Substitutions in a minibinder against a Variovorax acyl-CoA dehydrogenase

The target, an acyl-CoA dehydrogenase from an unclassified Variovorax: MTPKSPEAPLIEDAMLAIEQVLARVQAAAPGVLFYSPTELAKLPVEAQAVAQSAEAESYRSRPEHSAVHFCLTSACALLDVSQTLLNSPIDPSPHERERQWKQLVAHTKTAGRSAYRAALILADPQPPARKPSGVAADAQVA

The starting minibinder, 66 residues long: VSFKGSSSEVDEVLEIMKKLLRSKIEKARKNGELRRPARLLEVFLEGIENGFDMEYFERVAEEVER

Predicted complex (target, then binder):
């Protein structure tokens, strides 16, 4: 049994705060989906792909919420980094140190890429797919 | 690229992320074997606070993987 570190309450508080933010987003925009890594891991692999596609689609028509989606994804990846650090052996072998290091870097890269996507959306908040000429569909009656 | 014009929800998640990053940086510094990955966490925190430079972030990631 691994002793609980001082970071465990921080991780638990972060998870709760993320859930509270998600609840507010879903109340404001019913139909948006978000699957945490833990929830996805409980699904069969084929269902994971379907769930991820549905999640992405639920945000694609809501560009104002897409930035929040990528921030939430980044935060979940940072929780994976915290789990890696929390679960580290006290005196790891060279192999265990290498694995820790690769996991930490991999999760940090995932978190950073998702945060960057959120920043791009905030810098250029365009609606999802429009016709290249918005004139053709709505202007021709007169 | 910065997080300008963010909503209150984005701001709240960013604050959570910064708290997690600060904690991880401190833990990684205390564990000498994680000091190199701590550079990447620091660049990430800087990106959130002052604007994200993805080319620099990726370059640091490559450096810490070596």
């Amino acid at each position: 049994m691994t002793p609980k570190s001082p970071e465990a309450p921080l991780i638990e508080d972060a998870m709760l705060a993320i859930e509270q933010v998600l609840a507010r987003v879903q109340a404001a925009a019913p139909g948006v989906l978000f699957y945490s890594p833990t929830e996805l891991a409980k699904l069969p692999v084929e269902a994971q792909a379907v769930a991820q596609s549905a999640e992405a689609e639920s945000y694609r028509s809501r560009p104002e919420h897409s930035a929040v989606h990528f921030c939430l994804t980044s935060a979940c990846a940072l929780l994976d980094v915290s789990q890696t650090l929390l679960n580290s052996p006290i005196d790891p072998s060279p192999h265990e140190r290498e694995r820790q290091w690769k996991q930490l870097v991999a999760h940090t890269k995932t978190a950073g890429r998702s945060a960057y996507r959120a920043a791009l959306i905030l810098a250029d908040p365009q609606p999802p797919a429009r016709k290249p000429s918005g004139v053709a569909a709505d202007a021709q009656v007169a | 690229v910065s997080f300008k014009g963010s909503s209150s929800e984005v701001d709240e998640v960013l604050e959570i992320m910064k708290k997690l990053l600060r904690s991880k940086i401190e833990k990684a510094r205390k564990n000498g074997e994680l000091r190199r990955p701590a550079r990447l966490l620091e660049v990430f925190l800087e990106g959130i606070e002052n604007g994200f430079d993805m080319e620099y972030f990726e370059r640091v990631a490559e450096e810490v993987e070596r």

The site was a mostly helical surface rich in alanine, leucine and valine, with some charged side chains, and the binder faced it with three helices and two loop segments. All structures and binding effects here were computed, not measured. Each round made substitutions in the best design so far, called the template.

Round 1 tried Ser2Asp/Val10Phe, and the predicted effect was highly unfavorable for binding. Ser2, in the binder's opening loop, had only grazed target Ala119, whereas Val10 in helix 1 had rested on target Ala67 and Val68. The variant could not be placed reliably. A phenyl ring may have been too bulky there, though the aspartate could have contributed.

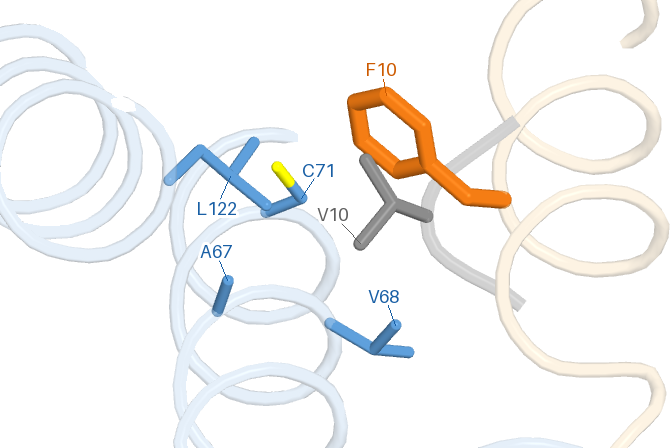
Val10Phe beside target Ala67, Val68 and Cys71, with the old side chain gray, the new one orange and target residues blue. Each close-up shows one of several predicted models, with close polar atoms joined by dashes; the text follows the consensus of the predictions, so the two can differ.

Upon Arg36Ile/Phe57Thr in round 2, the complex was predicted to form far less readily. Arg36 in helix 2 had lain against target Trp101, and Phe57 in helix 3 had covered target Thr108, Lys109 and Gly112. No dependable binding mode emerged. Glycine leaves a hollow on a helix, which threonine was probably too short to fill.

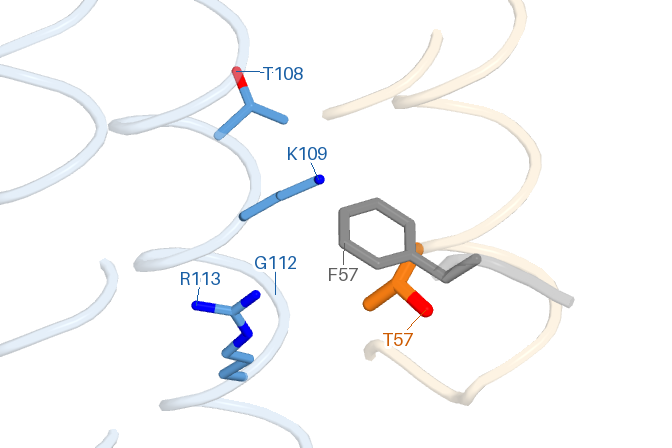
Phe57Thr with target Thr108, Lys109 and Gly112.

Judged against the template, round 3's Leu21Phe/Leu34Gly variant had a much looser modelled hold. Leu21 in helix 1 had met target Leu78, while Leu34 hardly reached the target. The variant's placement was uncertain, but the ring may have crowded the interface, or the flexible glycine may have destabilized helix 2.

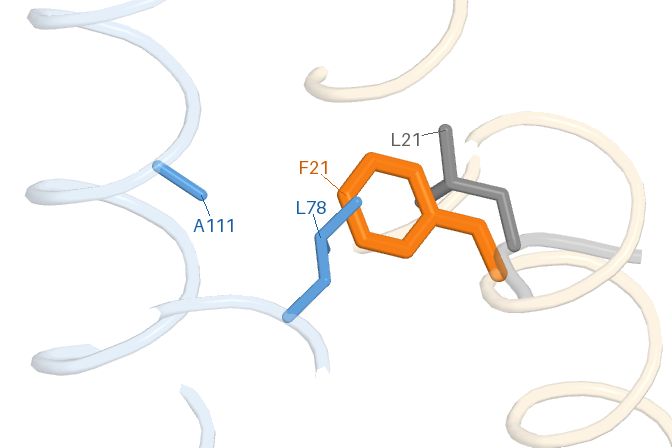
Leu21Phe, overlaid on the earlier pose, with target Leu78 and Ala111.

In round 4, Glu9Met/Glu65Val seemed to hurt predicted binding badly. Glu9 in helix 1 had touched target Val21, Val25 and Val68. Glu65 in helix 3 had leaned on target Val105 and formed a salt bridge with target Lys109. Valine cannot pair with a charge, one possible reason why no convincing complex emerged.

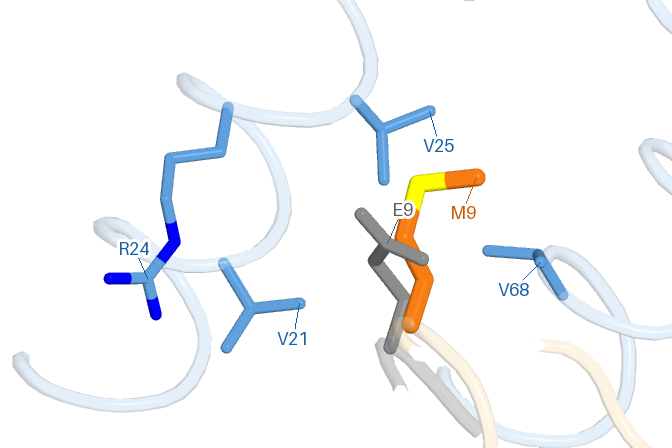
Glu9Met with target Val21, Arg24, Val25 and Val68.

With Ile16Val/Phe57Asn in round 5, the binder was expected to hold the target far less firmly. Ile16 in helix 1 had fitted against target Ala14, Ala17 and Ile18. Trimming it while replacing the Phe57 ring with a polar amide probably removed too much hydrophobic surface, though no trustworthy structure showed this.

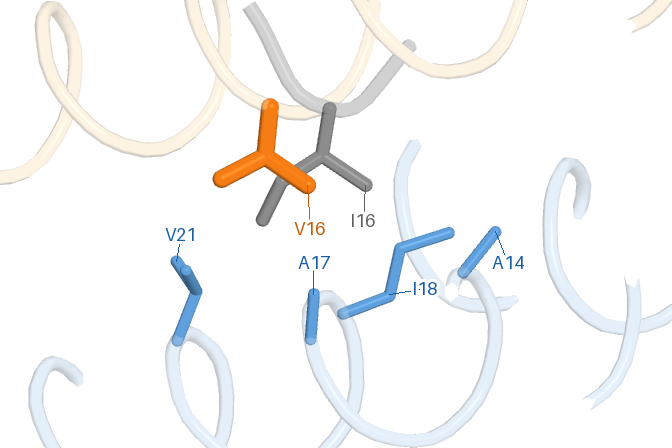
Ile16Val with target Ala14, Ala17 and Ile18.

Engineering in Lys24Leu/Pro37Ala in round 6 gave the target a tighter predicted partner. Lys24 in helix 1 had hydrogen-bonded to target Ser82 and the backbone of target Leu78. Leucine gave up those bonds but stayed against target Val81, Ser82 and Leu85, perhaps sparing the cost of burying a charge. Ala37 kept proline's contacts with target Trp101 and Leu104 and may have steadied helix 2. Either could have been responsible, and both entered the template.

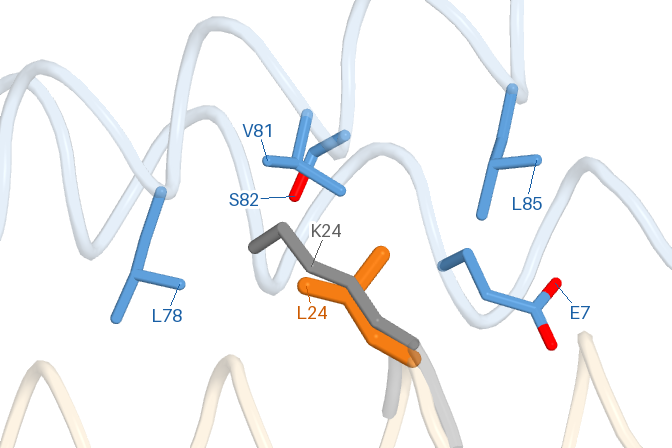
Lys24Leu with target Leu78, Val81, Ser82 and Leu85.

Round 7 tried Phe3Trp/Glu55Gln, and the computed effect was about neutral. In the opening loop, tryptophan kept phenylalanine's contacts with target Ala115, Ala118, Ala119 and Leu122 and added target Cys71. Binder Phe52 and Met54 left target Gly112, possibly offsetting that gain, and Gln55 in helix 3 scarcely met the target. Neither substitution was kept.

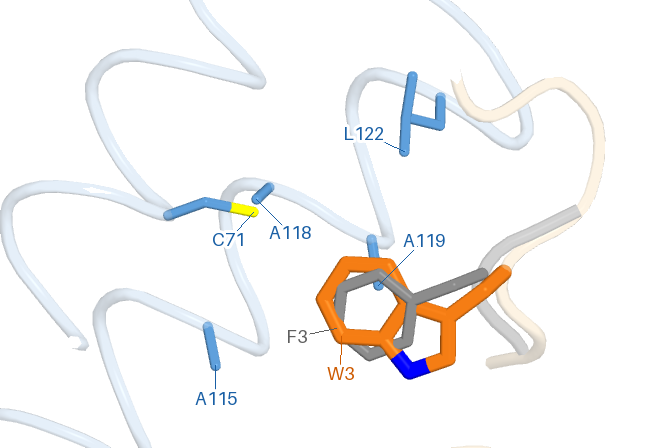
Phe3Trp with target Cys71, Ala115, Ala118, Ala119 and Leu122.

Upon Ser2Val/Leu24Lys in round 8, the modelled complex formed far less readily and had no reliable arrangement. Returning a charge to the patch around target Val81 and Leu85 was a plausible cause, consistent with round 6, but the loop substitution could not be excluded.

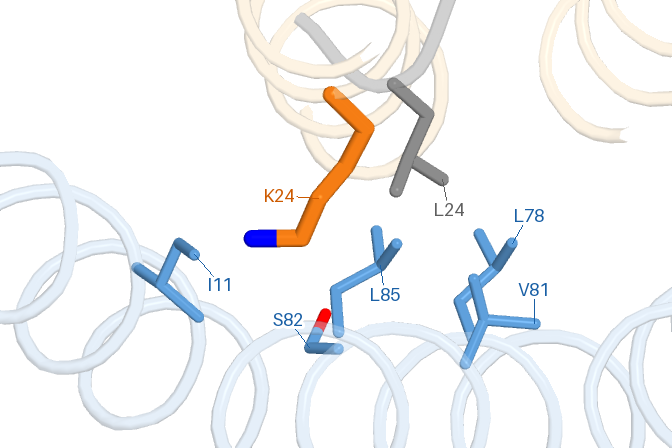
Leu24Lys with target Val81, Ser82 and Leu85.

Compared with the template, the predicted hold of Glu55Lys/Glu65Lys in round 9 was much looser. Position 55 had no lasting target contact before or after, while position 65 lost target Val105 and the salt bridge to target Lys109. The binder sat differently, perhaps because the added positive charges on helix 3 repelled target Lys109 and Arg113.

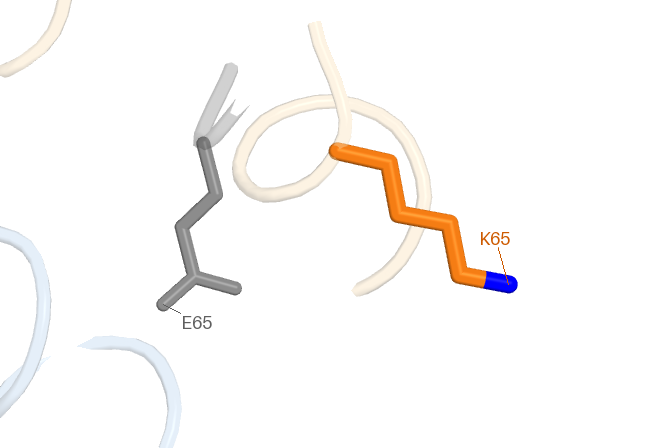
Glu65Lys, with the old binder overlaid on the new pose and no target residue near enough to draw.

Round 10's Val13His/Phe57Asp appeared to do great harm to computed binding. Val13 in helix 1 had nestled among target Val21, Cys71 and Leu72. The variant had no clear placement, but both substitutions put polar groups at hydrophobic contacts, where shedding water would probably be costly.

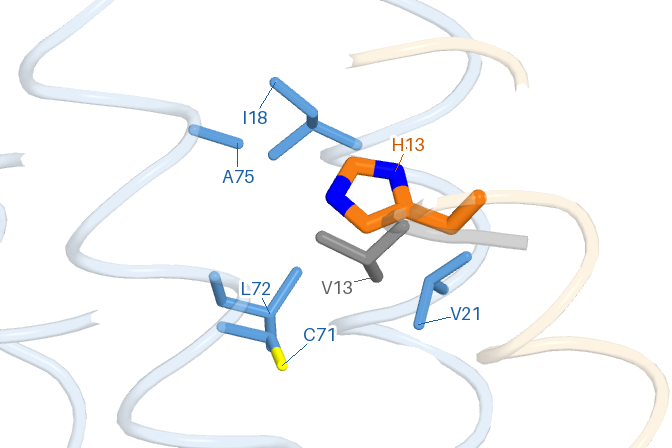
Val13His, overlaid on the earlier pose, with target Val21, Cys71 and Leu72.

With Val13Trp/Met54Val in round 11, the modelled binder held on much less firmly. Trp13 lost target Leu72 but reached target Ser74 and Ala75 and hydrogen-bonded to the backbone of target Cys71. Neighboring helix 1 contacts shifted, suggesting crowding. In helix 3, Met54 had spanned target Gly112, Arg113 and Tyr116, of which valine retained only the tyrosine.

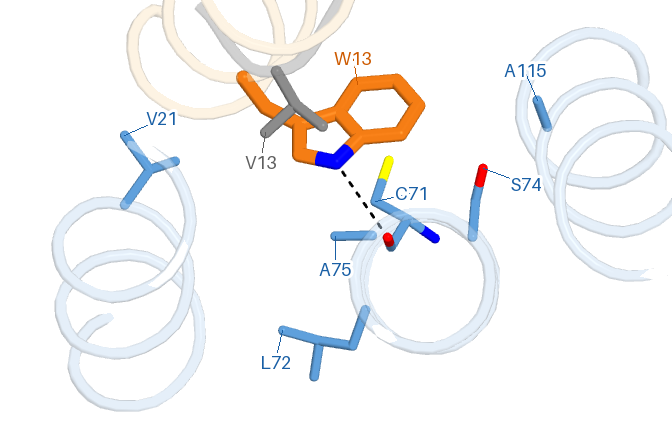
Val13Trp with target Val21, Cys71, Leu72, Ser74 and Ala75.

Introducing Met54Ala/Glu65Lys in round 12 made the binder a far looser predicted partner. It adopted a different pose in which neither new residue steadily touched the target. Every replacement of Glu65 had now accompanied a large loss, suggesting that its salt bridge mattered, although it was never changed alone.

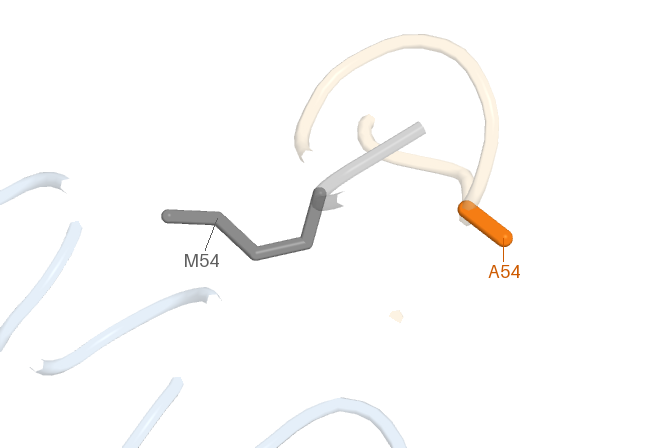
Met54Ala, with the old binder overlaid on the new pose and no target residue near enough to draw.

Round 13 tried Lys19Arg/Ala37Tyr, and the predicted effect was favorable. Position 19 in helix 1 merely brushed target Leu10 with either side chain. Tyr37 kept target Trp101 and Leu104 and extended to target Thr108, forming a hydrogen bond, although binder Leu24 slipped off target Leu85. A ring tipped with a hydroxyl suits such a mixed surface, making tyrosine the likelier, though unproven, contributor. Both substitutions joined the template.

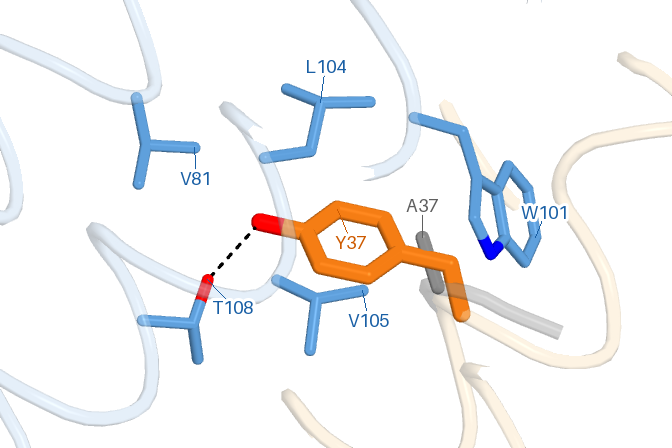
Ala37Tyr with target Trp101, Leu104 and Thr108.

Upon Phe3Leu/Leu20Met in round 14, the complex was expected to form about as readily. The smaller Leu3 retained only target Ala118 and Ala119. In helix 1, Met20 kept target Ala14 and Leu79 and traded target Leu10 for Ala75 and Leu78. Both sites may have tolerated another nonpolar shape, or the effects may have cancelled. The template was unchanged.

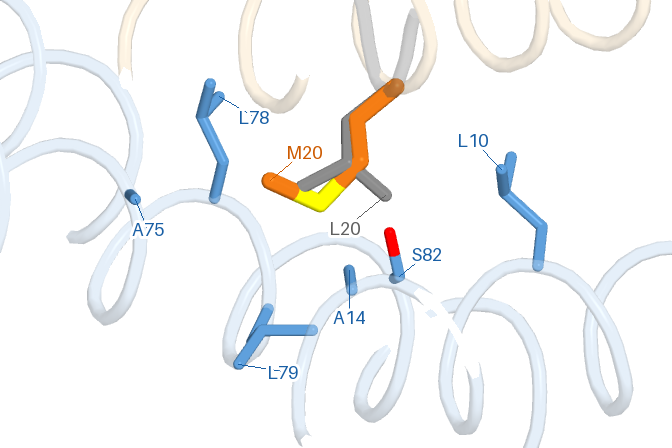
Leu20Met with target Leu10, Ala14, Ala75, Leu78 and Leu79.

Against the template, round 15's Val10Ile/Glu58Thr had a computed hold neither clearly firmer nor looser, and it was not retained. Isoleucine's extra carbon added contacts with target Cys71 and Leu122, while Thr58 in helix 3 gave up a salt bridge to target Arg113. Better packing may have balanced the lost charge pair.

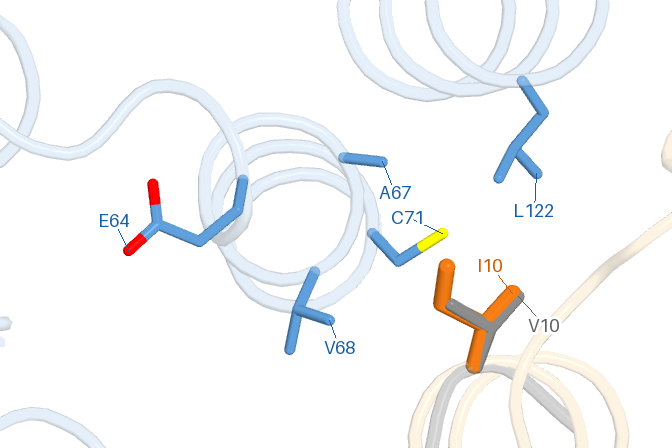
Val10Ile with target Ala67, Val68, Cys71 and Leu122.

In round 16, Leu20Phe/Phe44Trp seemed to hurt predicted binding. Phe20 lost target Ala14 while gaining target Ile11, Leu78 and Ser82. In helix 2, Trp44 stayed on target Leu78, Ala111 and Gly112 but exchanged target Ala115 for Thr108. Binder Leu24 also left target Val81, so the larger rings may have disturbed an already close fit.

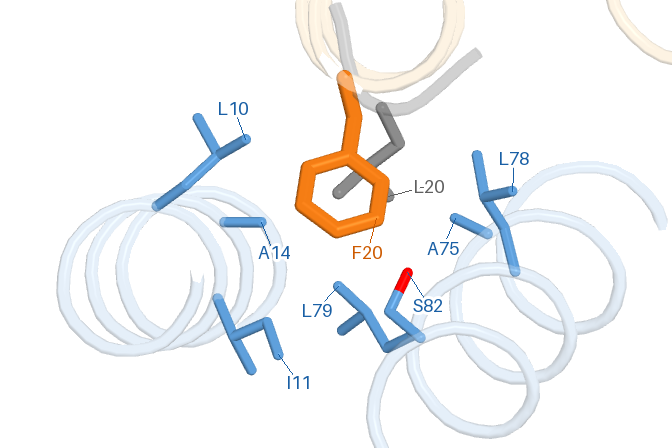
Leu20Phe with target Leu10, Ile11, Ala14, Leu78, Leu79 and Ser82.

With Phe3Trp/Ala61Gln in round 17, the binder was predicted to hold on about as firmly, and the template stood. Trp3 again reached target Cys71, while binder Phe52 and Met54 lost target Gly112 and binder Phe57 lost target Thr108. Gln61 in helix 3 lay against target Lys109 as alanine had, so the added size apparently brought no net benefit.

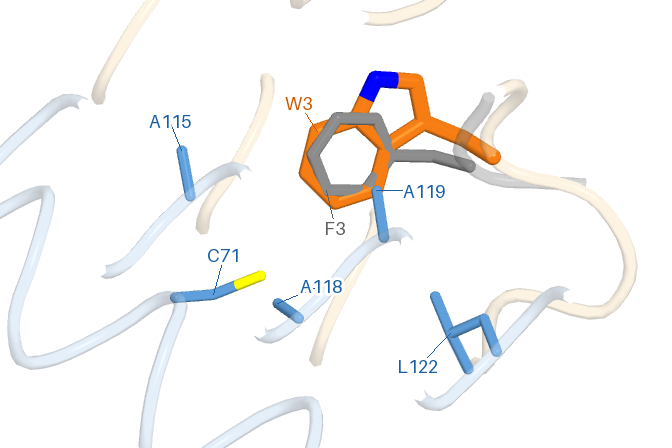
Phe3Trp among target Cys71, Ala115, Ala118, Ala119 and Leu122.

Building in Glu9Leu/Ser23Ala in round 18 offered the target a tighter modelled partner. Leu9 kept target Val68 but lost target Val21. Ala23, also in helix 1, settled against target Leu10, which serine had only skimmed. Binder Leu20 and Leu24 gained target Ile11, while some contacts near the start of the helix lapsed. Both new residues are nonpolar and favor helices, which may have helped, but the contacts alone did not explain the gain. Both were carried forward.

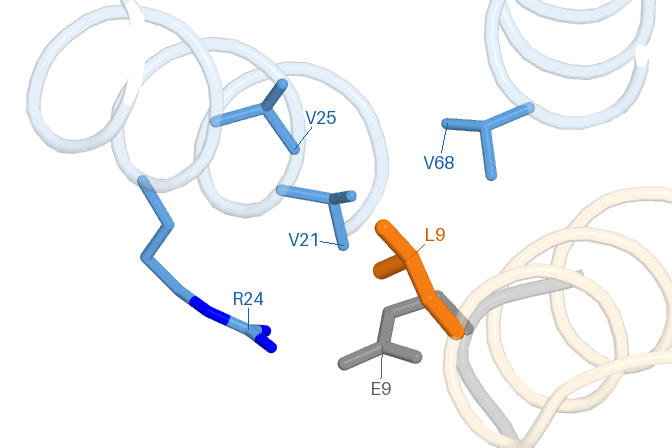
Glu9Leu with target Val21, Arg24, Val25 and Val68.

The best design overall carried Glu9Leu/Lys19Arg/Ser23Ala/Lys24Leu/Pro37Tyr. It was predicted to bind far better than the start, with a confidently modelled interface.

Its sequence: VSFKGSSSLVDEVLEIMKRLLRALIEKARKNGELRRYARLLEVFLEGIENGFDMEYFERVAEEVER

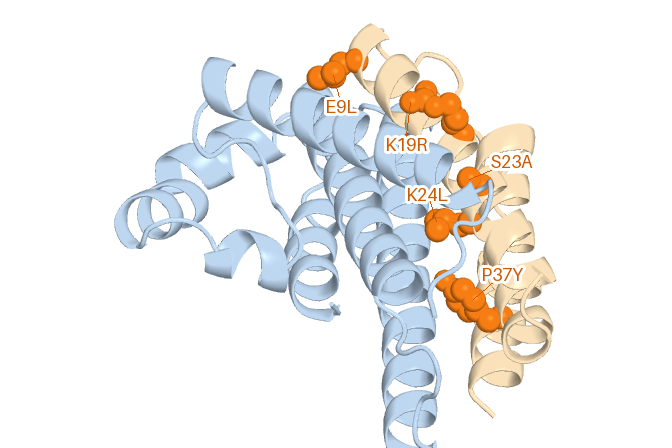
The final complex, with the target pale blue, the binder pale orange and side chains that differ from the start as orange spheres.

The predictions favored a nonpolar face of modest-sized side chains on binder helix 1: Leu9, Val10 and Val13 around target Val68, Cys71 and Leu72, then Ile16, Met17, Leu20, Leu21, Ala23 and Leu24 across the target helices bearing Ala14 and Leu78. They favored aromatic residues elsewhere, with binder Tyr37 between target Trp101 and Thr108, and binder Phe44 and Phe57 over target Gly112. An acidic residue at binder position 65, opposite target Lys109, also appeared worth keeping. Binder position 3 accepted several hydrophobic sizes, and the salt bridge from Glu58 seemed less essential.

Because substitutions came in pairs, the warnings about single positions remained inferences. The predictions disfavored large rings at binder positions 10, 13, 20 and 21, a larger ring at 44, lysine at 24, shorter side chains at 54, small polar ones at 57, and loss of the negative charge at 65.